The surface this nanobody covers is a patch of helices and loops on an alpha/beta hydrolase family protein from Sphingomonas. It mixes aromatic rings with charged side chains, a run of glycines and a stretch of small residues.

Target sequence: MPDVYKIFIGGGGDDWFSHIVESYAEQYRKSNPTYQCPYFSWTAGSGIVSTLENAAKGSFITVIGHSYGADTAFSAIQRGRPVNTLISIDPVGRFRPAWATISGRCLTWLNVRAEPSVGNRSTDDTIASLGGKYPPPPAPGQPGAPTYALTADATHGAFSQMMRTSTSNGISGKSLLGGHGV

Starting nanobody: QVQLVETGGGLVQAGGSLRLSCAASGSTSGIDSVGWFRQAPGKEREFVATIYIDFPPKYYADSVKGRFTISRDNGKNMVYLQMHSLKPEDTAIYYCAAKKPGYSTRRRRPPYWGQGTQVTVSS

Numbering runs sequentially along each chain, not by an antibody scheme. At the start, residues from the nanobody's framework and all three binding loops (CDR1 to CDR3) meet target Trp16. CDR2 also reaches target Phe17 and Trp42, while CDR3 forms salt bridges with target Asp15 and Glu22.

Every structure and effect described here is computed rather than measured. Each mutant is compared with the parent sequence, meaning the best design up to that point.

Is it correct to say that p.Pro111Phe outperforms the parent sequence in binding the target?

Result: Yes, it is predicted to bind better, and the mutation is carried forward. In CDR3, both the old proline and the new phenylalanine rest against target Trp16, but the larger aromatic ring plausibly covers it better. The neighbors adjust too: binder Phe47 gains contact with Trp16, while binder Tyr52 loses it.

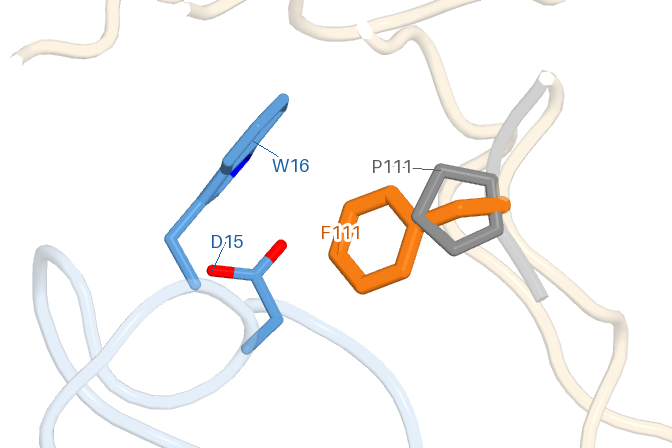
The p.Pro111Phe site with target Asp15 and Trp16, showing the old side chain in gray, the new one in orange and target residues in blue. In every panel, a dashed line is a polar contact in that particular model; the text follows the consensus of the predictions, so the two can differ.

Is the p.Tyr52Met mutant worse at binding than the parent sequence?

Result: Yes, it is predicted to be far worse, so tyrosine stays. This CDR2 residue hydrogen-bonds to target Asp15 and the Gly13 backbone while leaning on Trp42 and Thr43. Methionine keeps only the Trp42 contact, which suggests that a flexible hydrophobic chain cannot replace a ring tipped with a hydroxyl.

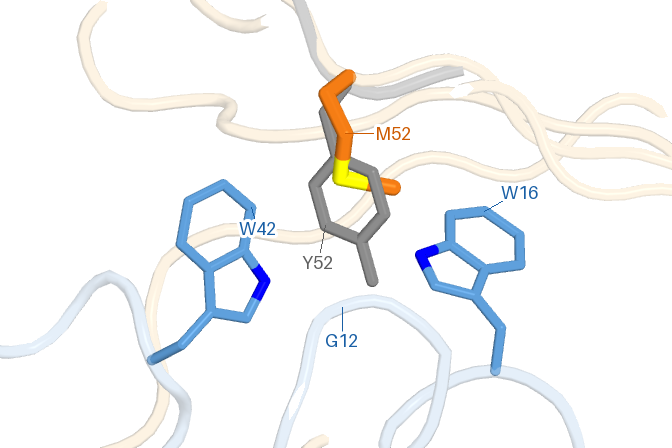
The p.Tyr52Met site with target Gly12, Trp16 and Trp42, the old binder overlaid on the new pose.

Does p.Lys99Ala improve complementarity at the interface?

Result: No, predicted binding is about the same, and the parent sequence stands. The CDR3 lysine forms a salt bridge with target Asp15 and lies along Trp16, whereas alanine only grazes Trp16. Binder Arg109 picks up a salt bridge to Asp15 and a hydrogen bond to target Ser41, which may cover the loss.

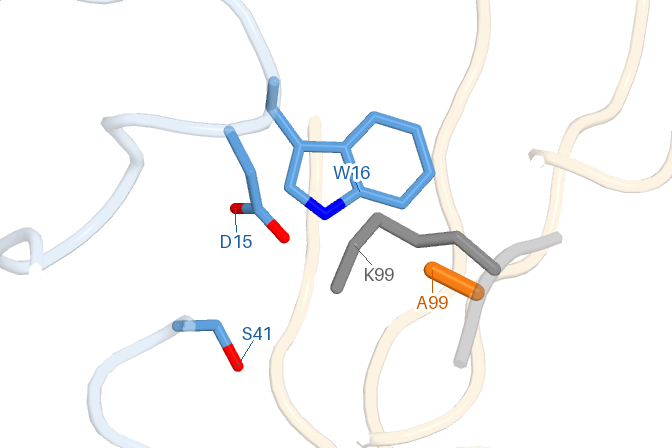
The p.Lys99Ala site with target Asp15, Trp16 and Ser41.

Is p.Ser104Pro worth synthesizing if the goal is tighter binding?

Result: Probably not; modelled binding looks unchanged, and serine stays. The CDR3 serine just brushes target Pro38, while proline settles against Phe40. That new nonpolar contact brings no evident advantage.

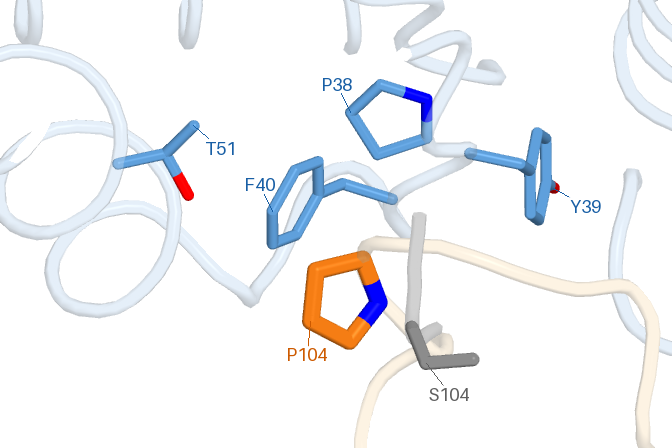
The p.Ser104Pro site with target Pro38, Tyr39, Phe40 and Thr51.

Is it fair to say that p.Ser33Tyr outperforms the parent sequence?

Result: No, it is predicted to underperform by a wide margin and is dropped. Ser33, in CDR1, sits against target Trp16 and hydrogen-bonds to it. Tyrosine may be too bulky for that space, but the mutant cannot be placed reliably on the target, so its contacts are unknown.

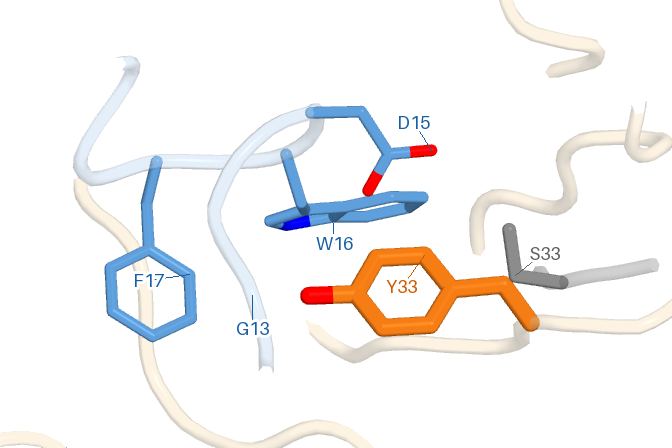
The p.Ser33Tyr site with target Gly13, Asp15, Trp16 and Phe17.

Does p.Ser33Met bind less well than the parent sequence?

Result: Yes, predicted binding is far worse, and serine remains. Methionine touches target Gly13 and Trp16 but gives up serine's hydrogen bond. Binder Phe47 and Thr50 also lose their hold on Trp16, including the Thr50 hydrogen bond. Together with the tyrosine mutant, this suggests that position 33 needs a small polar side chain that leaves the tryptophan room.

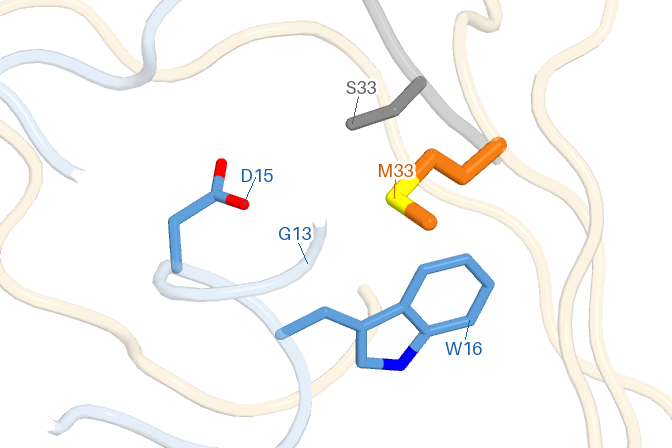
The p.Ser33Met site with target Gly13, Asp15 and Trp16.

Does p.Val34Met make the nanobody a better match for the target?

Result: Yes, computed binding improves, and the mutation joins the parent sequence. Valine and methionine at this CDR1 position both make only glancing contact with target Trp16, and no other contact changes. The contacts do not explain the gain.

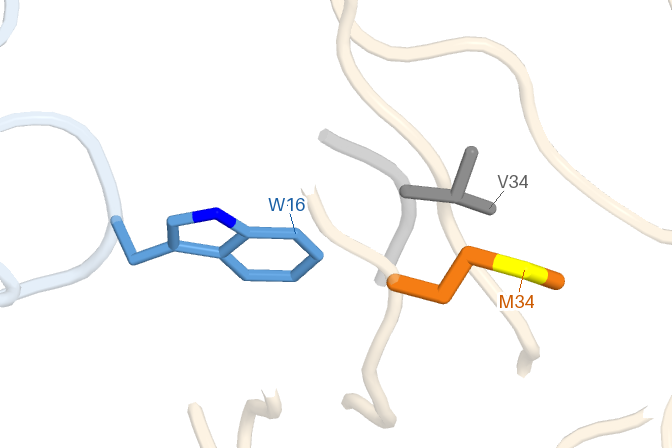
The p.Val34Met site with target Trp16.

For someone after tighter binding, is p.Gly35Phe worth making?

Result: No, it is expected to bind far worse, so glycine is kept. This CDR1 glycine lies at the edge of contact with target Trp16, and the mutant yields no trustworthy bound arrangement. A large ring where there was no side chain may take the tryptophan's space or disturb the nanobody itself.

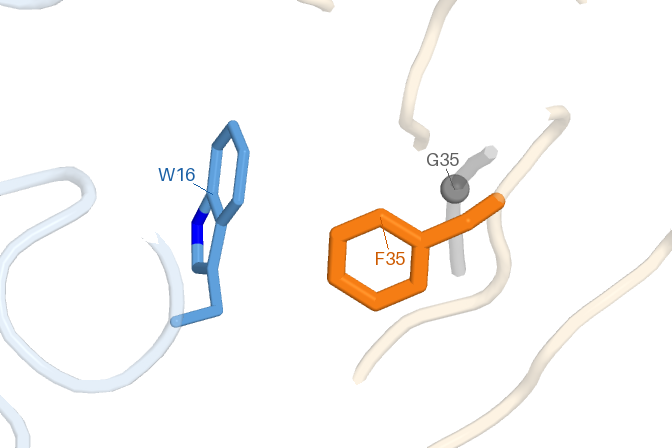
The p.Gly35Phe site with target Trp16.

Is it correct that p.Asp32Ser binds better than the parent sequence?

Result: No, predicted performance is on par, and aspartate stays. In CDR1, Asp32 hydrogen-bonds to target Thr43 but sits near the like charge of target Asp15. Serine removes that repulsion and most of the Thr43 contact, so the effects may cancel. Binder Tyr103 also trades target Phe40 for hydrogen bonds with Glu22 and the Tyr39 backbone, without a net benefit.

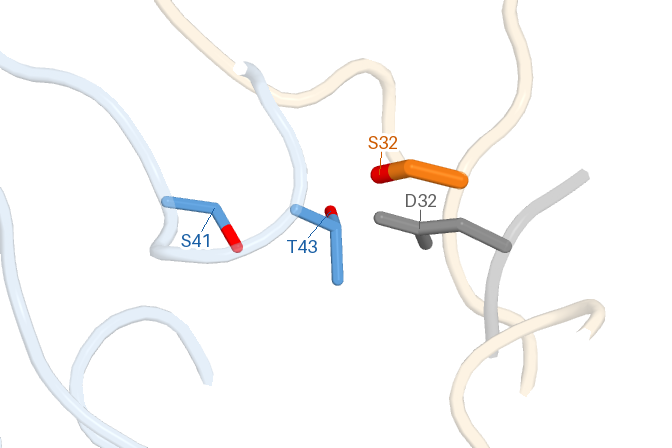
The p.Asp32Ser site with target Ser41 and Thr43.

Is p.Ala97Gly a weaker binder than the parent sequence?

Result: Yes, it is predicted to be worse and is set aside. The methyl group of this CDR3 alanine presses against target Trp16, which glycine hardly reaches. Binder Phe47 loses its Trp16 contact as well, so even this small side chain seems to help seat the ring.

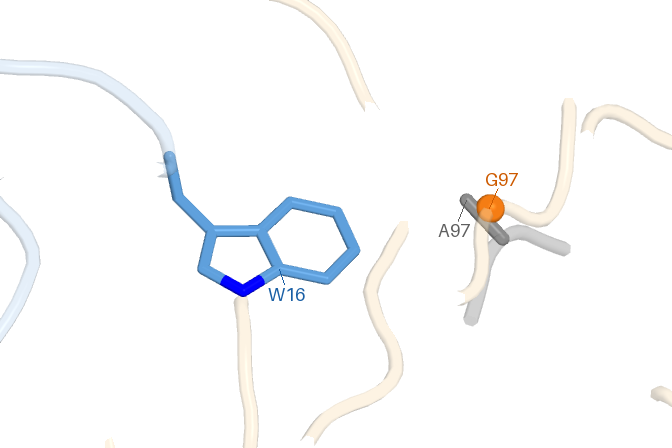
The p.Ala97Gly site with target Trp16.

Does p.Tyr59Ser improve the fit at the interface?

Result: No, modelled binding worsens sharply, and tyrosine is retained. This CDR2 residue spans target Gly12, Gly13 and Phe17, while serine reaches only Phe17. Binder Phe47 again slips away from target Trp16. Glycines leave backbone exposed for a flat ring to lie on, and serine is probably too short to cover it.

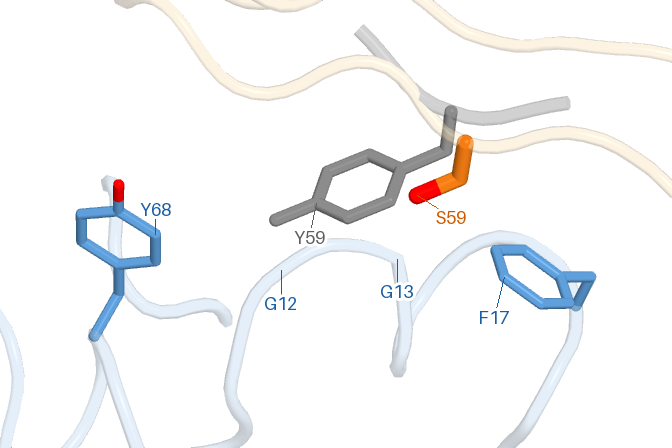
The p.Tyr59Ser site with target Gly12, Gly13, Phe17 and Tyr68.

Would p.Pro110Arg be worth synthesizing for tighter binding?

Result: Likely yes; it is predicted to bind better and becomes the parent sequence. Neither residue at this CDR3 position makes a lasting contact with the target, so the effect is presumably indirect. Binder Tyr52 shifts its hydrogen bonds from target Asp15 and the Gly13 backbone to Trp42 and the Gly12 backbone, and binder Asp32 no longer sits close to Asp15. Replacing a rigid proline may let the loops settle differently.

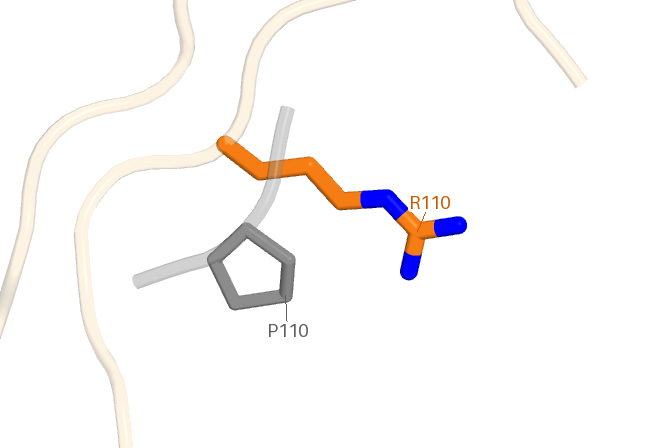
The p.Pro110Arg site, with no target residue near enough to be drawn.

Can we say that p.Tyr52Asn outperforms the parent sequence?

Result: No, its predicted binding falls far short, and tyrosine stays. Binder Tyr52 now combines its hydrogen bonds with close contact against target Gly12, Trp42 and Thr43. With asparagine, no dependable placement emerges. Since neither hydrophobic methionine nor polar asparagine substitutes, the site probably needs both the ring's surface and the hydroxyl's reach.

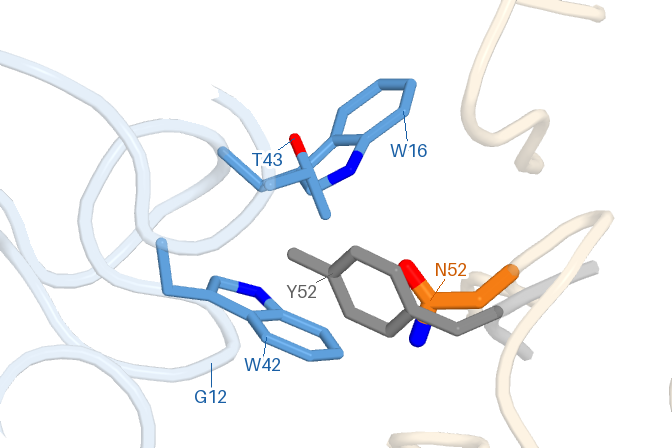
The p.Tyr52Asn site with target Gly12, Trp16, Trp42 and Thr43.

Is p.Phe55Gly worse at binding than the parent sequence?

Result: No, the two are predicted to be comparable, and the parent sequence is unchanged. The CDR2 phenylalanine lies against target Trp42 and Thr43, while glycine only skims Trp42. New contacts from binder Pro56 to target Tyr68, and from binder Arg109 to the target Asp15 backbone, may compensate, or the ring may simply contribute little.

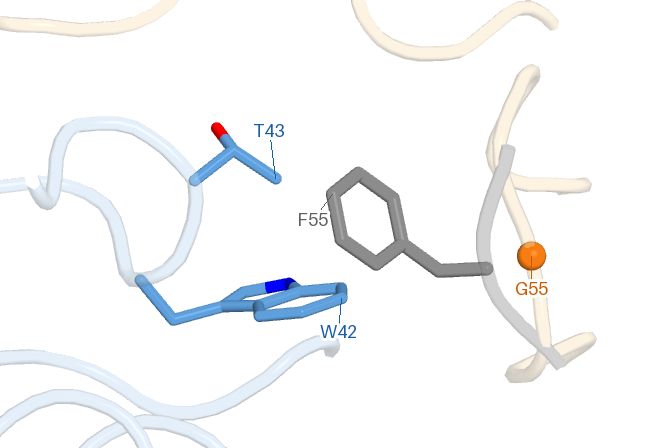
The p.Phe55Gly site with target Trp42 and Thr43.

Does p.Gly102Ala improve complementarity with the target?

Result: No, computed binding is essentially unchanged, so glycine remains. Both residues hydrogen-bond to target Ser41 through the CDR3 backbone. Alanine adds contact with target Tyr39 and Phe40, so a methyl group appears to fit here without adding much.

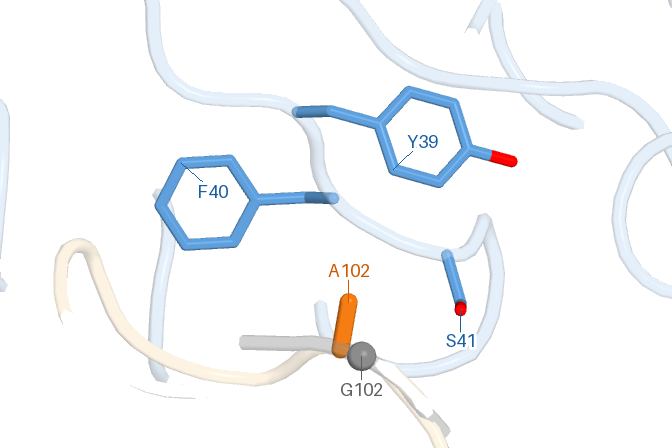
The p.Gly102Ala site with target Tyr39, Phe40 and Ser41.

The best design overall is p.Val34Met/p.Pro110Arg/p.Pro111Phe. It is predicted to bind far better than the starting nanobody, with a confidently modelled interface.

Final sequence: QVQLVETGGGLVQAGGSLRLSCAASGSTSGIDSMGWFRQAPGKEREFVATIYIDFPPKYYADSVKGRFTISRDNGKNMVYLQMHSLKPEDTAIYYCAAKKPGYSTRRRRRFYWGQGTQVTVSS

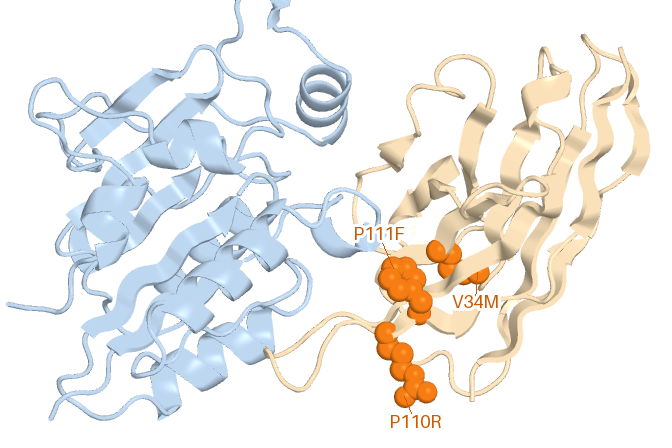
The whole final complex, with the target in pale blue, the binder in pale orange and the side chains that differ from the start as orange spheres.

For this target, the predictions favor a snug pocket around its Trp16. On the binder, that means aromatic walls from Phe37, Phe47 and Phe111, small hydrogen-bonding residues at Ser33 and Thr50, a methyl at Ala97 and open space at Gly35, although positions 37, 47 and 50 are untested by mutation. They also favor tyrosines at binder positions 52 and 59, against the target's glycine loop and nearby aromatics, along with Met34 and Arg110, whose benefits seem indirect.

Binder positions 32, 55, 99, 102 and 104 each tolerate the one substitution tried, with no predicted gain. What the predictions warn against is adding bulk at 33 or 35, removing the methyl at 97, or giving up Tyr52 or Tyr59.